Target, a putative bacterial adenylyl-sulfate kinase: MVIWIIGLSGAGKTTLADAVVATARSGGAAVVLVDGDVIRETFGNDLGHSLEDRRRNAERIMRLCRWLDSQGVHVVCAILSLFPEHRKWMRENVKAYHEVYIDAPLHQLQARDVKGLYARYATGQTQQVAGLDLEFPEPEFPDTLIRNDGSETGLLDHATPLARLLMPA

Starting design, a 72-residue minibinder: DDDDDDDDDDEFRKEAIEFLRYLLKALKRYYKKNPDGEAAKAFYKKFVRVLLKLYKEVSGDDGDEFLELLYN

Backbone model:
Amino acid sequence: MVIWIIGLSGAGKTTLADAVVATARSGGAAVVLVDGDVIRETFGNDLGHSLEDRRRNAERIMRLCRWLDSQGVHVVCAILSLFPEHRKWMRENVKAYHEVYIDAPLHQLQARDVKGLYARYATGQTQQVAGLDLEFPEPEFPDTLIRNDGSETGLLDHATPLARLLMPA
Amino acid sequence: DDDDDDDDDDEFRKEAIEFLRYLLKALKRYYKKNPDGEAAKAFYKKFVRVLLKLYKEVSGDDGDEFLELLYN
Repeated sequence: MVIWIIGLSGAGKTTLADAVVATARSGGAAVVLVDGDVIRETFGNDLGHSLEDRRRNAERIMRLCRWLDSQGVHVVCAILSLFPEHRKWMRENVKAYHEVYIDAPLHQLQARDVKGLYARYATGQTQQVAGLDLEFPEPEFPDTLIRNDGSETGLLDHATPLARLLMPA
Repeated sequence: DDDDDDDDDDEFRKEAIEFLRYLLKALKRYYKKNPDGEAAKAFYKKFVRVLLKLYKEVSGDDGDEFLELLYN
């Protein structure tokens, strides 16, 4: 199975992905974590953050995820996912695809700004930030919708139900 | 499948090999963070065998160089 965790920068994708992987591994599941920065580093940062490079990086991730799933290795992927056609391809080409959308209000992401991305955008130090000068296409039909509005409902409360999808009967 | 293009398969094969090397190193780091469980040790060994099998299938190699990543 591939669990595809999508949302804006700072929405909690990696935090949730780490918890899902840890929980699933505790249950004996063969699962790996994939994210966009990890993939860039793995291939020597040959792809940057231009829109074209983000597209190519996402396509690389998609092919690797499909291959791992076909070999019986589960994947939890944390990815911004700028391209709706990529989500369609995953749904059509991955046998067991589960899409998770973390919907976090932009003003909360800007206030938290854990990695300083939104501050760098505000000062002109970076560009092409999804949700700001780059449109983020929301998923039409996510299999799991998580509203991360800063409430206690807890992003991490979703980790156990998602990890159970990786632990077959 | 049987109808795959050779050039696309070769490029994917190279990417899969590099990704498997990353996965093995990441799995080694995960085990180091969680050293205290027999379940963790058993999972680690089982998962290394899975990654080795995949490496042999995509590379055509015997996996000696791949396993050297565990011992440096």

The site is largely hydrophobic. Target helices contribute V38, I39, T42, F43, L64, W67 and L68, bordered by R25, R60, R63 and Q71, while a loop and strand supply G28 through L33. The binder's first helix lays F12, A16 and L20 against target W67, sets F19 and L23 against L68, and forms a salt bridge from E15 to R60. Its second helix reaches the loop and strand with F43 and F47, and W67 with L54 and V58. Both chains have a position 43, initially phenylalanine in each. All structures and effects on binding described here come from computation, not experiment.

Round 1 makes the binder replacement F19L, which is predicted to be beneficial. The phenylalanine contacts target V34, I39, L64 and L68, whereas leucine keeps only L64 and L68. The contacts alone do not explain the gain, but a smaller, still hydrophobic side chain may let the helix settle more comfortably. This variant becomes the current lead.

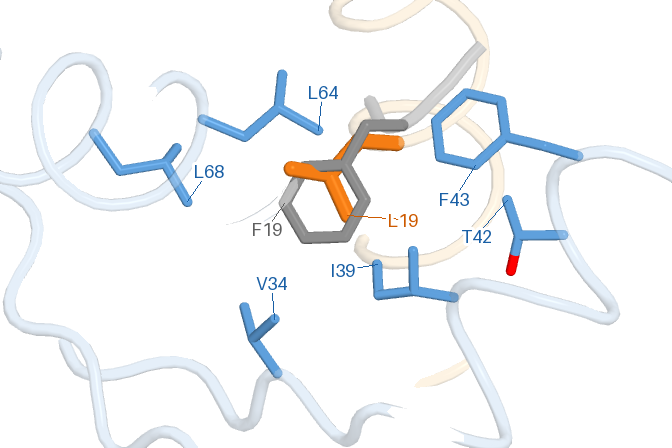
Binder F19L near target V34, I39, L64 and L68, with the old side chain in gray, the new one in orange and target residues in blue. The close-ups each come from a single predicted structure, whose polar contacts are dashed; the text follows the consensus of the predictions, so the two can differ.

Round 2 tests L20K, and computed binding goes down sharply. L20 lies against target W67, and the lysine variant cannot be placed reliably on the target. A likely reason is the cost of burying a charge where leucine offers a nonpolar surface to the indole ring. L20 stays.

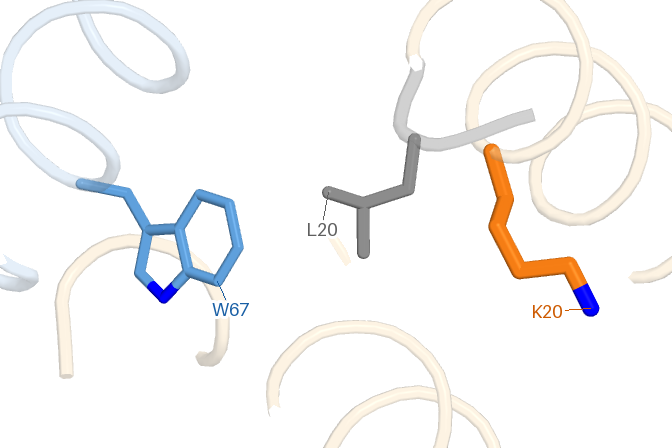
Binder L20K beside target W67.

In round 3, L27F scores below the current lead. Both side chains only graze target R25, so the ring adds bulk without finding a new partner. The contacts give no clear cause for the loss, and leucine is kept.

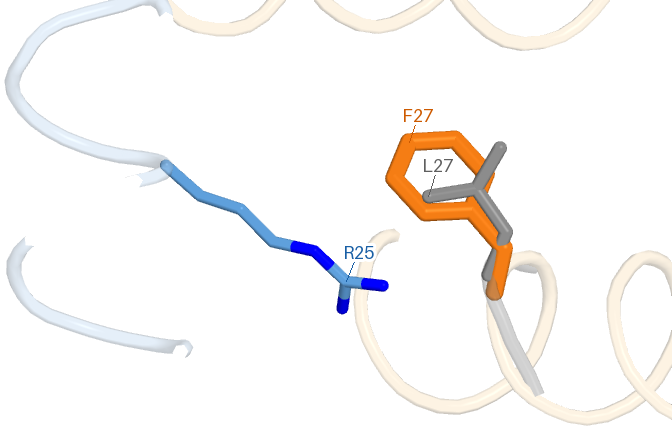
Binder L27F beside target R25.

Round 4 introduces L23I, a predicted loss. Either isomer meets target V32 and L68. Isoleucine branches closer to the backbone and is less favorable in a helix, so shape or helix stability may account for the difference. The lead is unchanged.

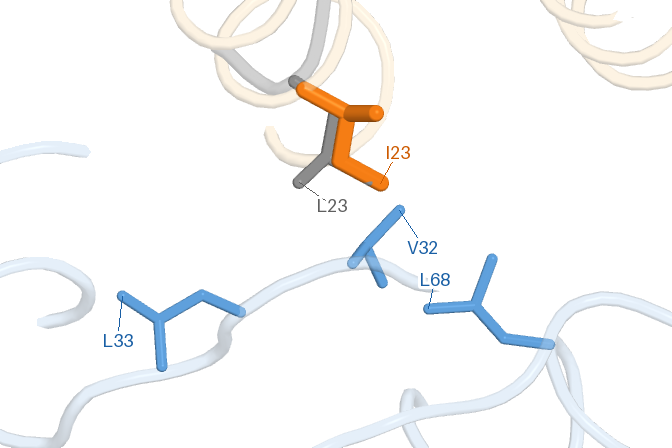
Binder L23I with target V32, L33 and L68.

Round 5 tries L54Y, which is predicted to be strongly deleterious. Leucine rests against target W67 and Q71, but with tyrosine no dependable binding arrangement emerges. The long, rigid ring is probably too large for this space, and the replacement is dropped.

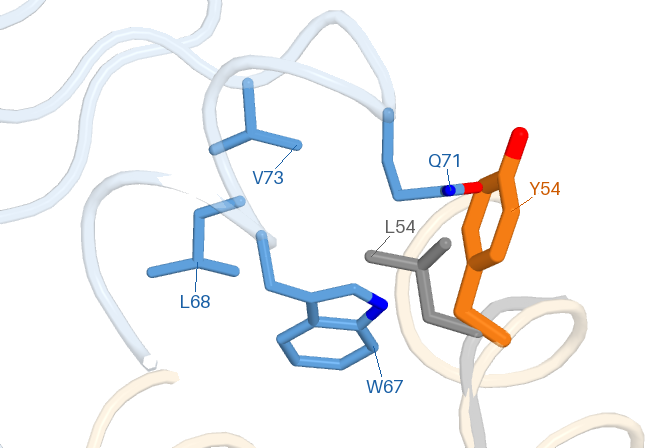
Binder L54Y, overlaid on the earlier design's pose, with target W67, L68, Q71 and V73.

In round 6, L19I scores far below the current lead. Isoleucine keeps target L64 but trades L68 for I39. Both phenylalanine and isoleucine reach I39 and both fare worse than leucine, which suggests that fitting against L64 and L68 matters more than extending toward I39. L19 is retained.

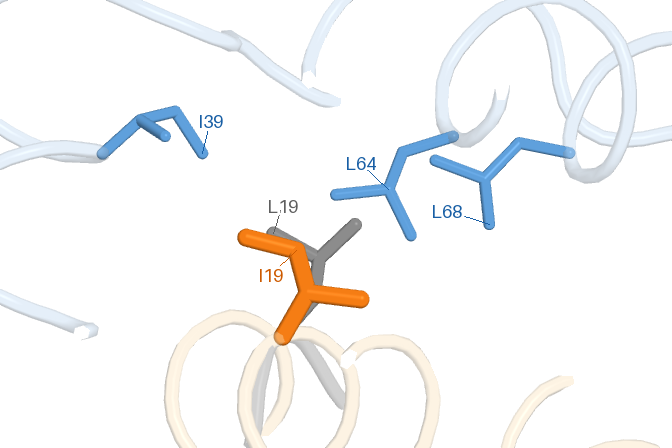
Binder L19I with target I39, L64 and L68.

Round 7 combines Y22H and G37S, and the pair is predicted to be neutral. Position 22 shifts from target V38 to T42, while loop position 37 has no lasting target contact in either form. Binder F43 moves from target G28 and A29 to R25, which binder Y30 leaves. These exchanges may roughly cancel, and neither replacement is adopted.

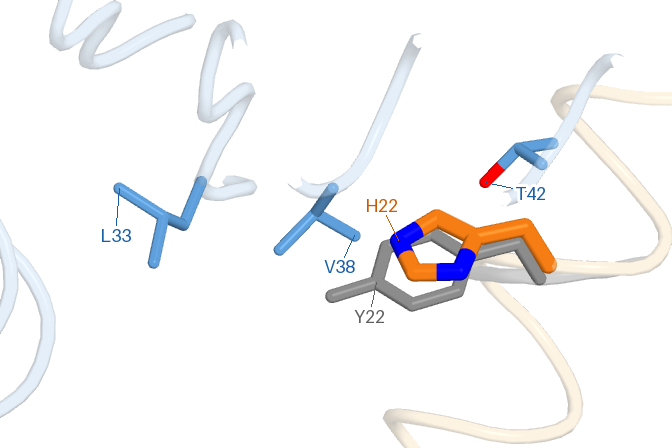
Binder Y22H with target L33, V38 and T42.

Round 8 makes L20I and gives a large predicted loss. Isoleucine still touches target W67, so the contacts do not reveal the cause. Taken with the lysine result, this suggests that position 20 needs leucine's shape as well as its hydrophobicity. The lead stands.

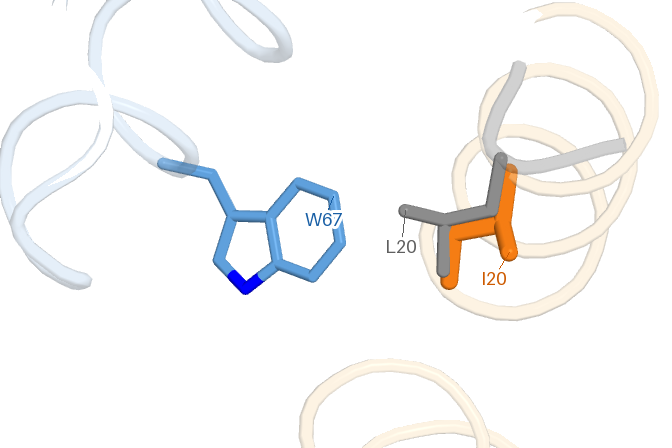
Binder L20I beside target W67.

Round 9 brings together A16L, E18F, L19F and Y30H, and computed binding falls steeply. L16 remains against target W67, F18 adds T42 to its contact with target F43, and F19 regains I39. Binder Y22 also picks up T42. However, H30 gives up the tyrosine's contacts with target A22 and R25, and binder L23 loses L68. L19F reverses an earlier predicted gain and may contribute, but the loss cannot be assigned to one replacement. The set is discarded.

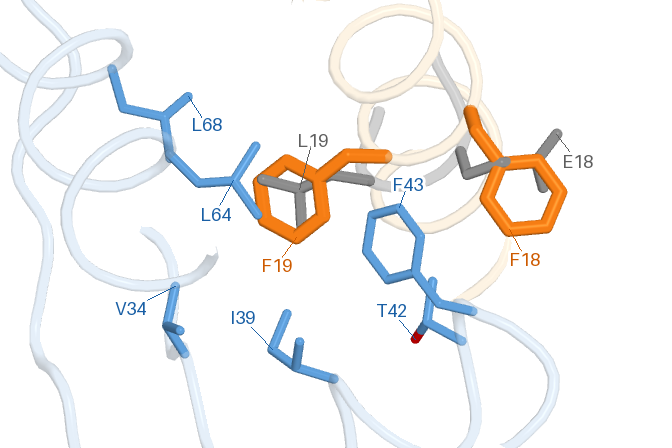
Binder L19F and E18F with target I39, T42, F43, L64 and L68.

In round 10, the binder replacements L20R, L27I, Y30E and F43N together score far below the current lead. In the lead, L20 meets target W67, L27 brushes R25, Y30 lies against A22 and R25, and binder F43 covers G28 and A29. The variant has no trustworthy modelled position. Arginine at 20 is a plausible culprit given the lysine result, although two aromatic rings are also removed. None of these changes is kept.

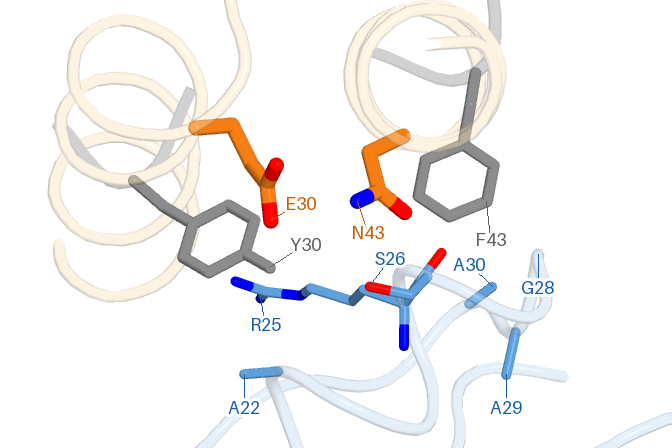
Binder F43N and Y30E, overlaid on the earlier design's pose, with target A22, R25, G28 and A29.

Round 11 pairs E18I with F47M for a predicted gain. Isoleucine keeps the glutamate's contact with target F43 and adds T42, which binder Y22 now also reaches. Methionine retains only target A30, whereas F47 also touches V31, V32 and V73. A nonpolar residue may suit the T42 and F43 patch better than a carboxylate, and a flexible one may ease crowding by the strand, but the two effects are not separated. Both replacements enter the current lead.

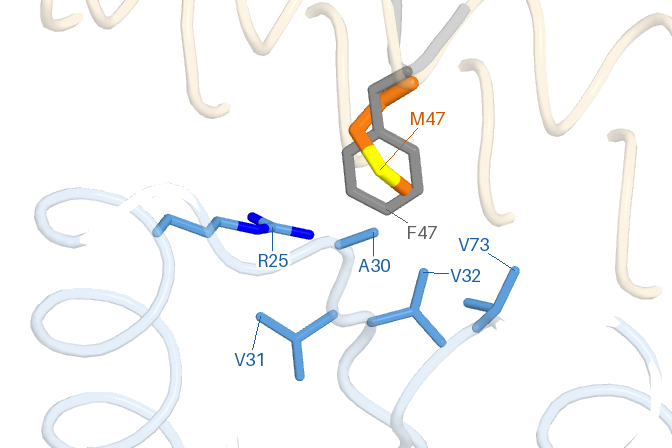
Binder F47M with target A30, V31, V32 and V73.

Round 12 applies D7P, Y22H, F43Y and Y44L to the binder, and computed binding goes up. Binder F43 touches target G28, whereas Y43 lies against R25 and hydrogen-bonds to both R25 and the backbone of V31. H22 keeps target T42 and releases V38, and binder K46 gains A30. Positions 7 and 44 make no persistent target contact before or after. The new hydrogen bonds are an attractive explanation, especially as Y22H is part of an earlier neutral pair, but F43Y is not tested alone. All four are carried forward.

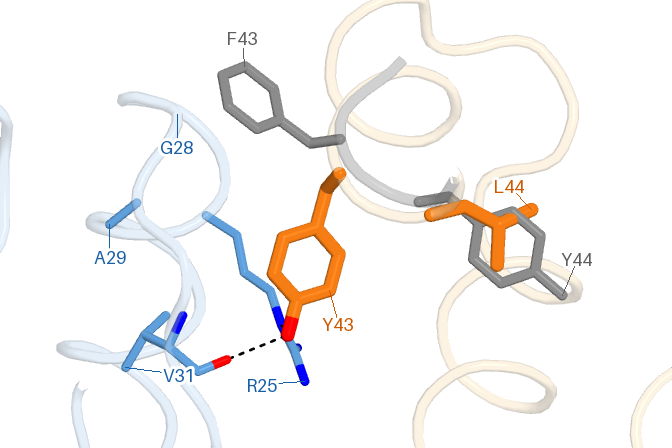
Binder F43Y and Y44L with target R25, G28, A29 and V31.

In round 13, A16M with L51F scores about level with the current lead. Methionine meets target W67 as alanine does, F51 reaches V32 where leucine has no stable contact, and binder H22 gains a hydrogen bond to T42. The added interactions bring no clear predicted benefit, so the lead is kept.

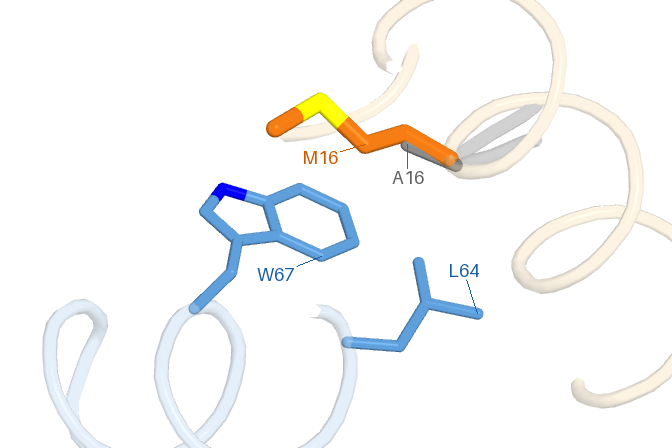
Binder A16M with target L64 and W67.

Round 14 couples A16M with K53R and is predicted to be neutral. Position 16 again stays against target W67. R53 hydrogen-bonds to the backbone of target Q71, while lysine has no regular partner. Such a bond at the rim may gain little over one to water, and the pair is not adopted.

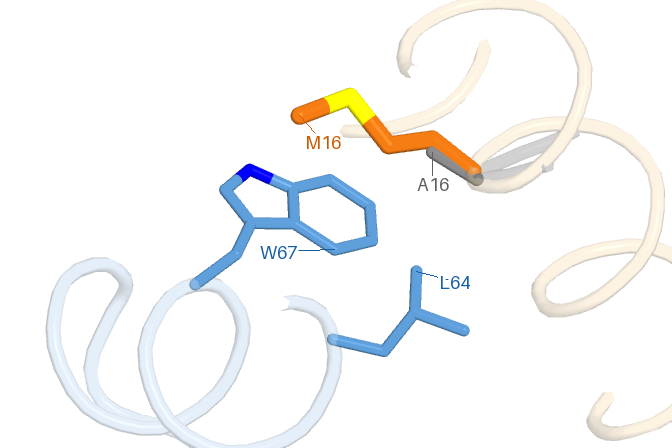
Binder A16M near target L64 and W67.

Round 15 tests A16M alone, and computed binding is essentially unchanged. The longer side chain finds no partner beyond target W67, so the position appears to tolerate methionine without profiting from it. This also suggests that L51F and K53R have little effect of their own. A16 stays.

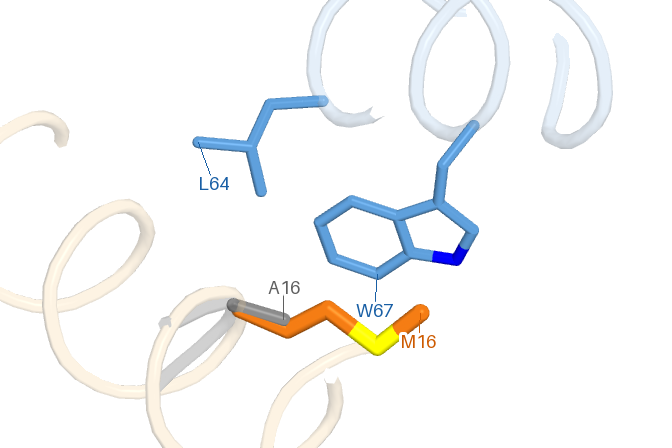
Binder A16M alongside target L64 and W67.

The best design overall is the round 12 variant, carrying D7P, E18I, F19L, Y22H, F43Y, Y44L and F47M. It scores far above the starting design, and its interface is modelled with confidence.

Final design: DDDDDDPDDDEFRKEAIILLRHLLKALKRYYKKNPDGEAAKAYLKKMVRVLLKLYKEVSGDDGDEFLELLYN

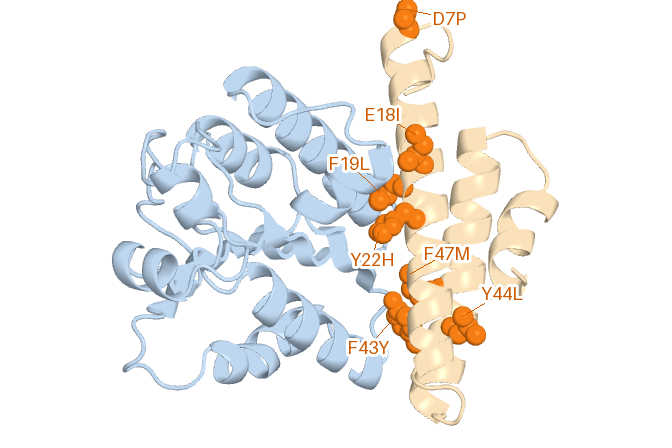
The final complex, with the target in pale blue, the binder in pale orange and side chains that differ from the start as orange spheres.

For this target, the predictions favor a closely fitted nonpolar core around target L64, W67 and L68. Leucine is the preferred residue among those tried at binder positions 19, 20, 23 and 54. Binder F12 and V58 complete the cover of W67 and E15 pairs with target R60, though none of these is varied, while position 16 accepts alanine or methionine. At the edges, the favored combinations place binder I18 against target T42 and F43, H22 against T42, M47 against A30 and Y30 against R25, with Y43 hydrogen-bonding to R25 and the V31 backbone. Except for the untouched Y30, these edge choices are supported only in groups. The predictions argue against isoleucine at 19, 20 or 23, a positive charge at 20, and the aromatic residues tried at 19, 27 and 54. Extra contacts alone do not reliably raise computed binding, and side-chain fit appears to matter more.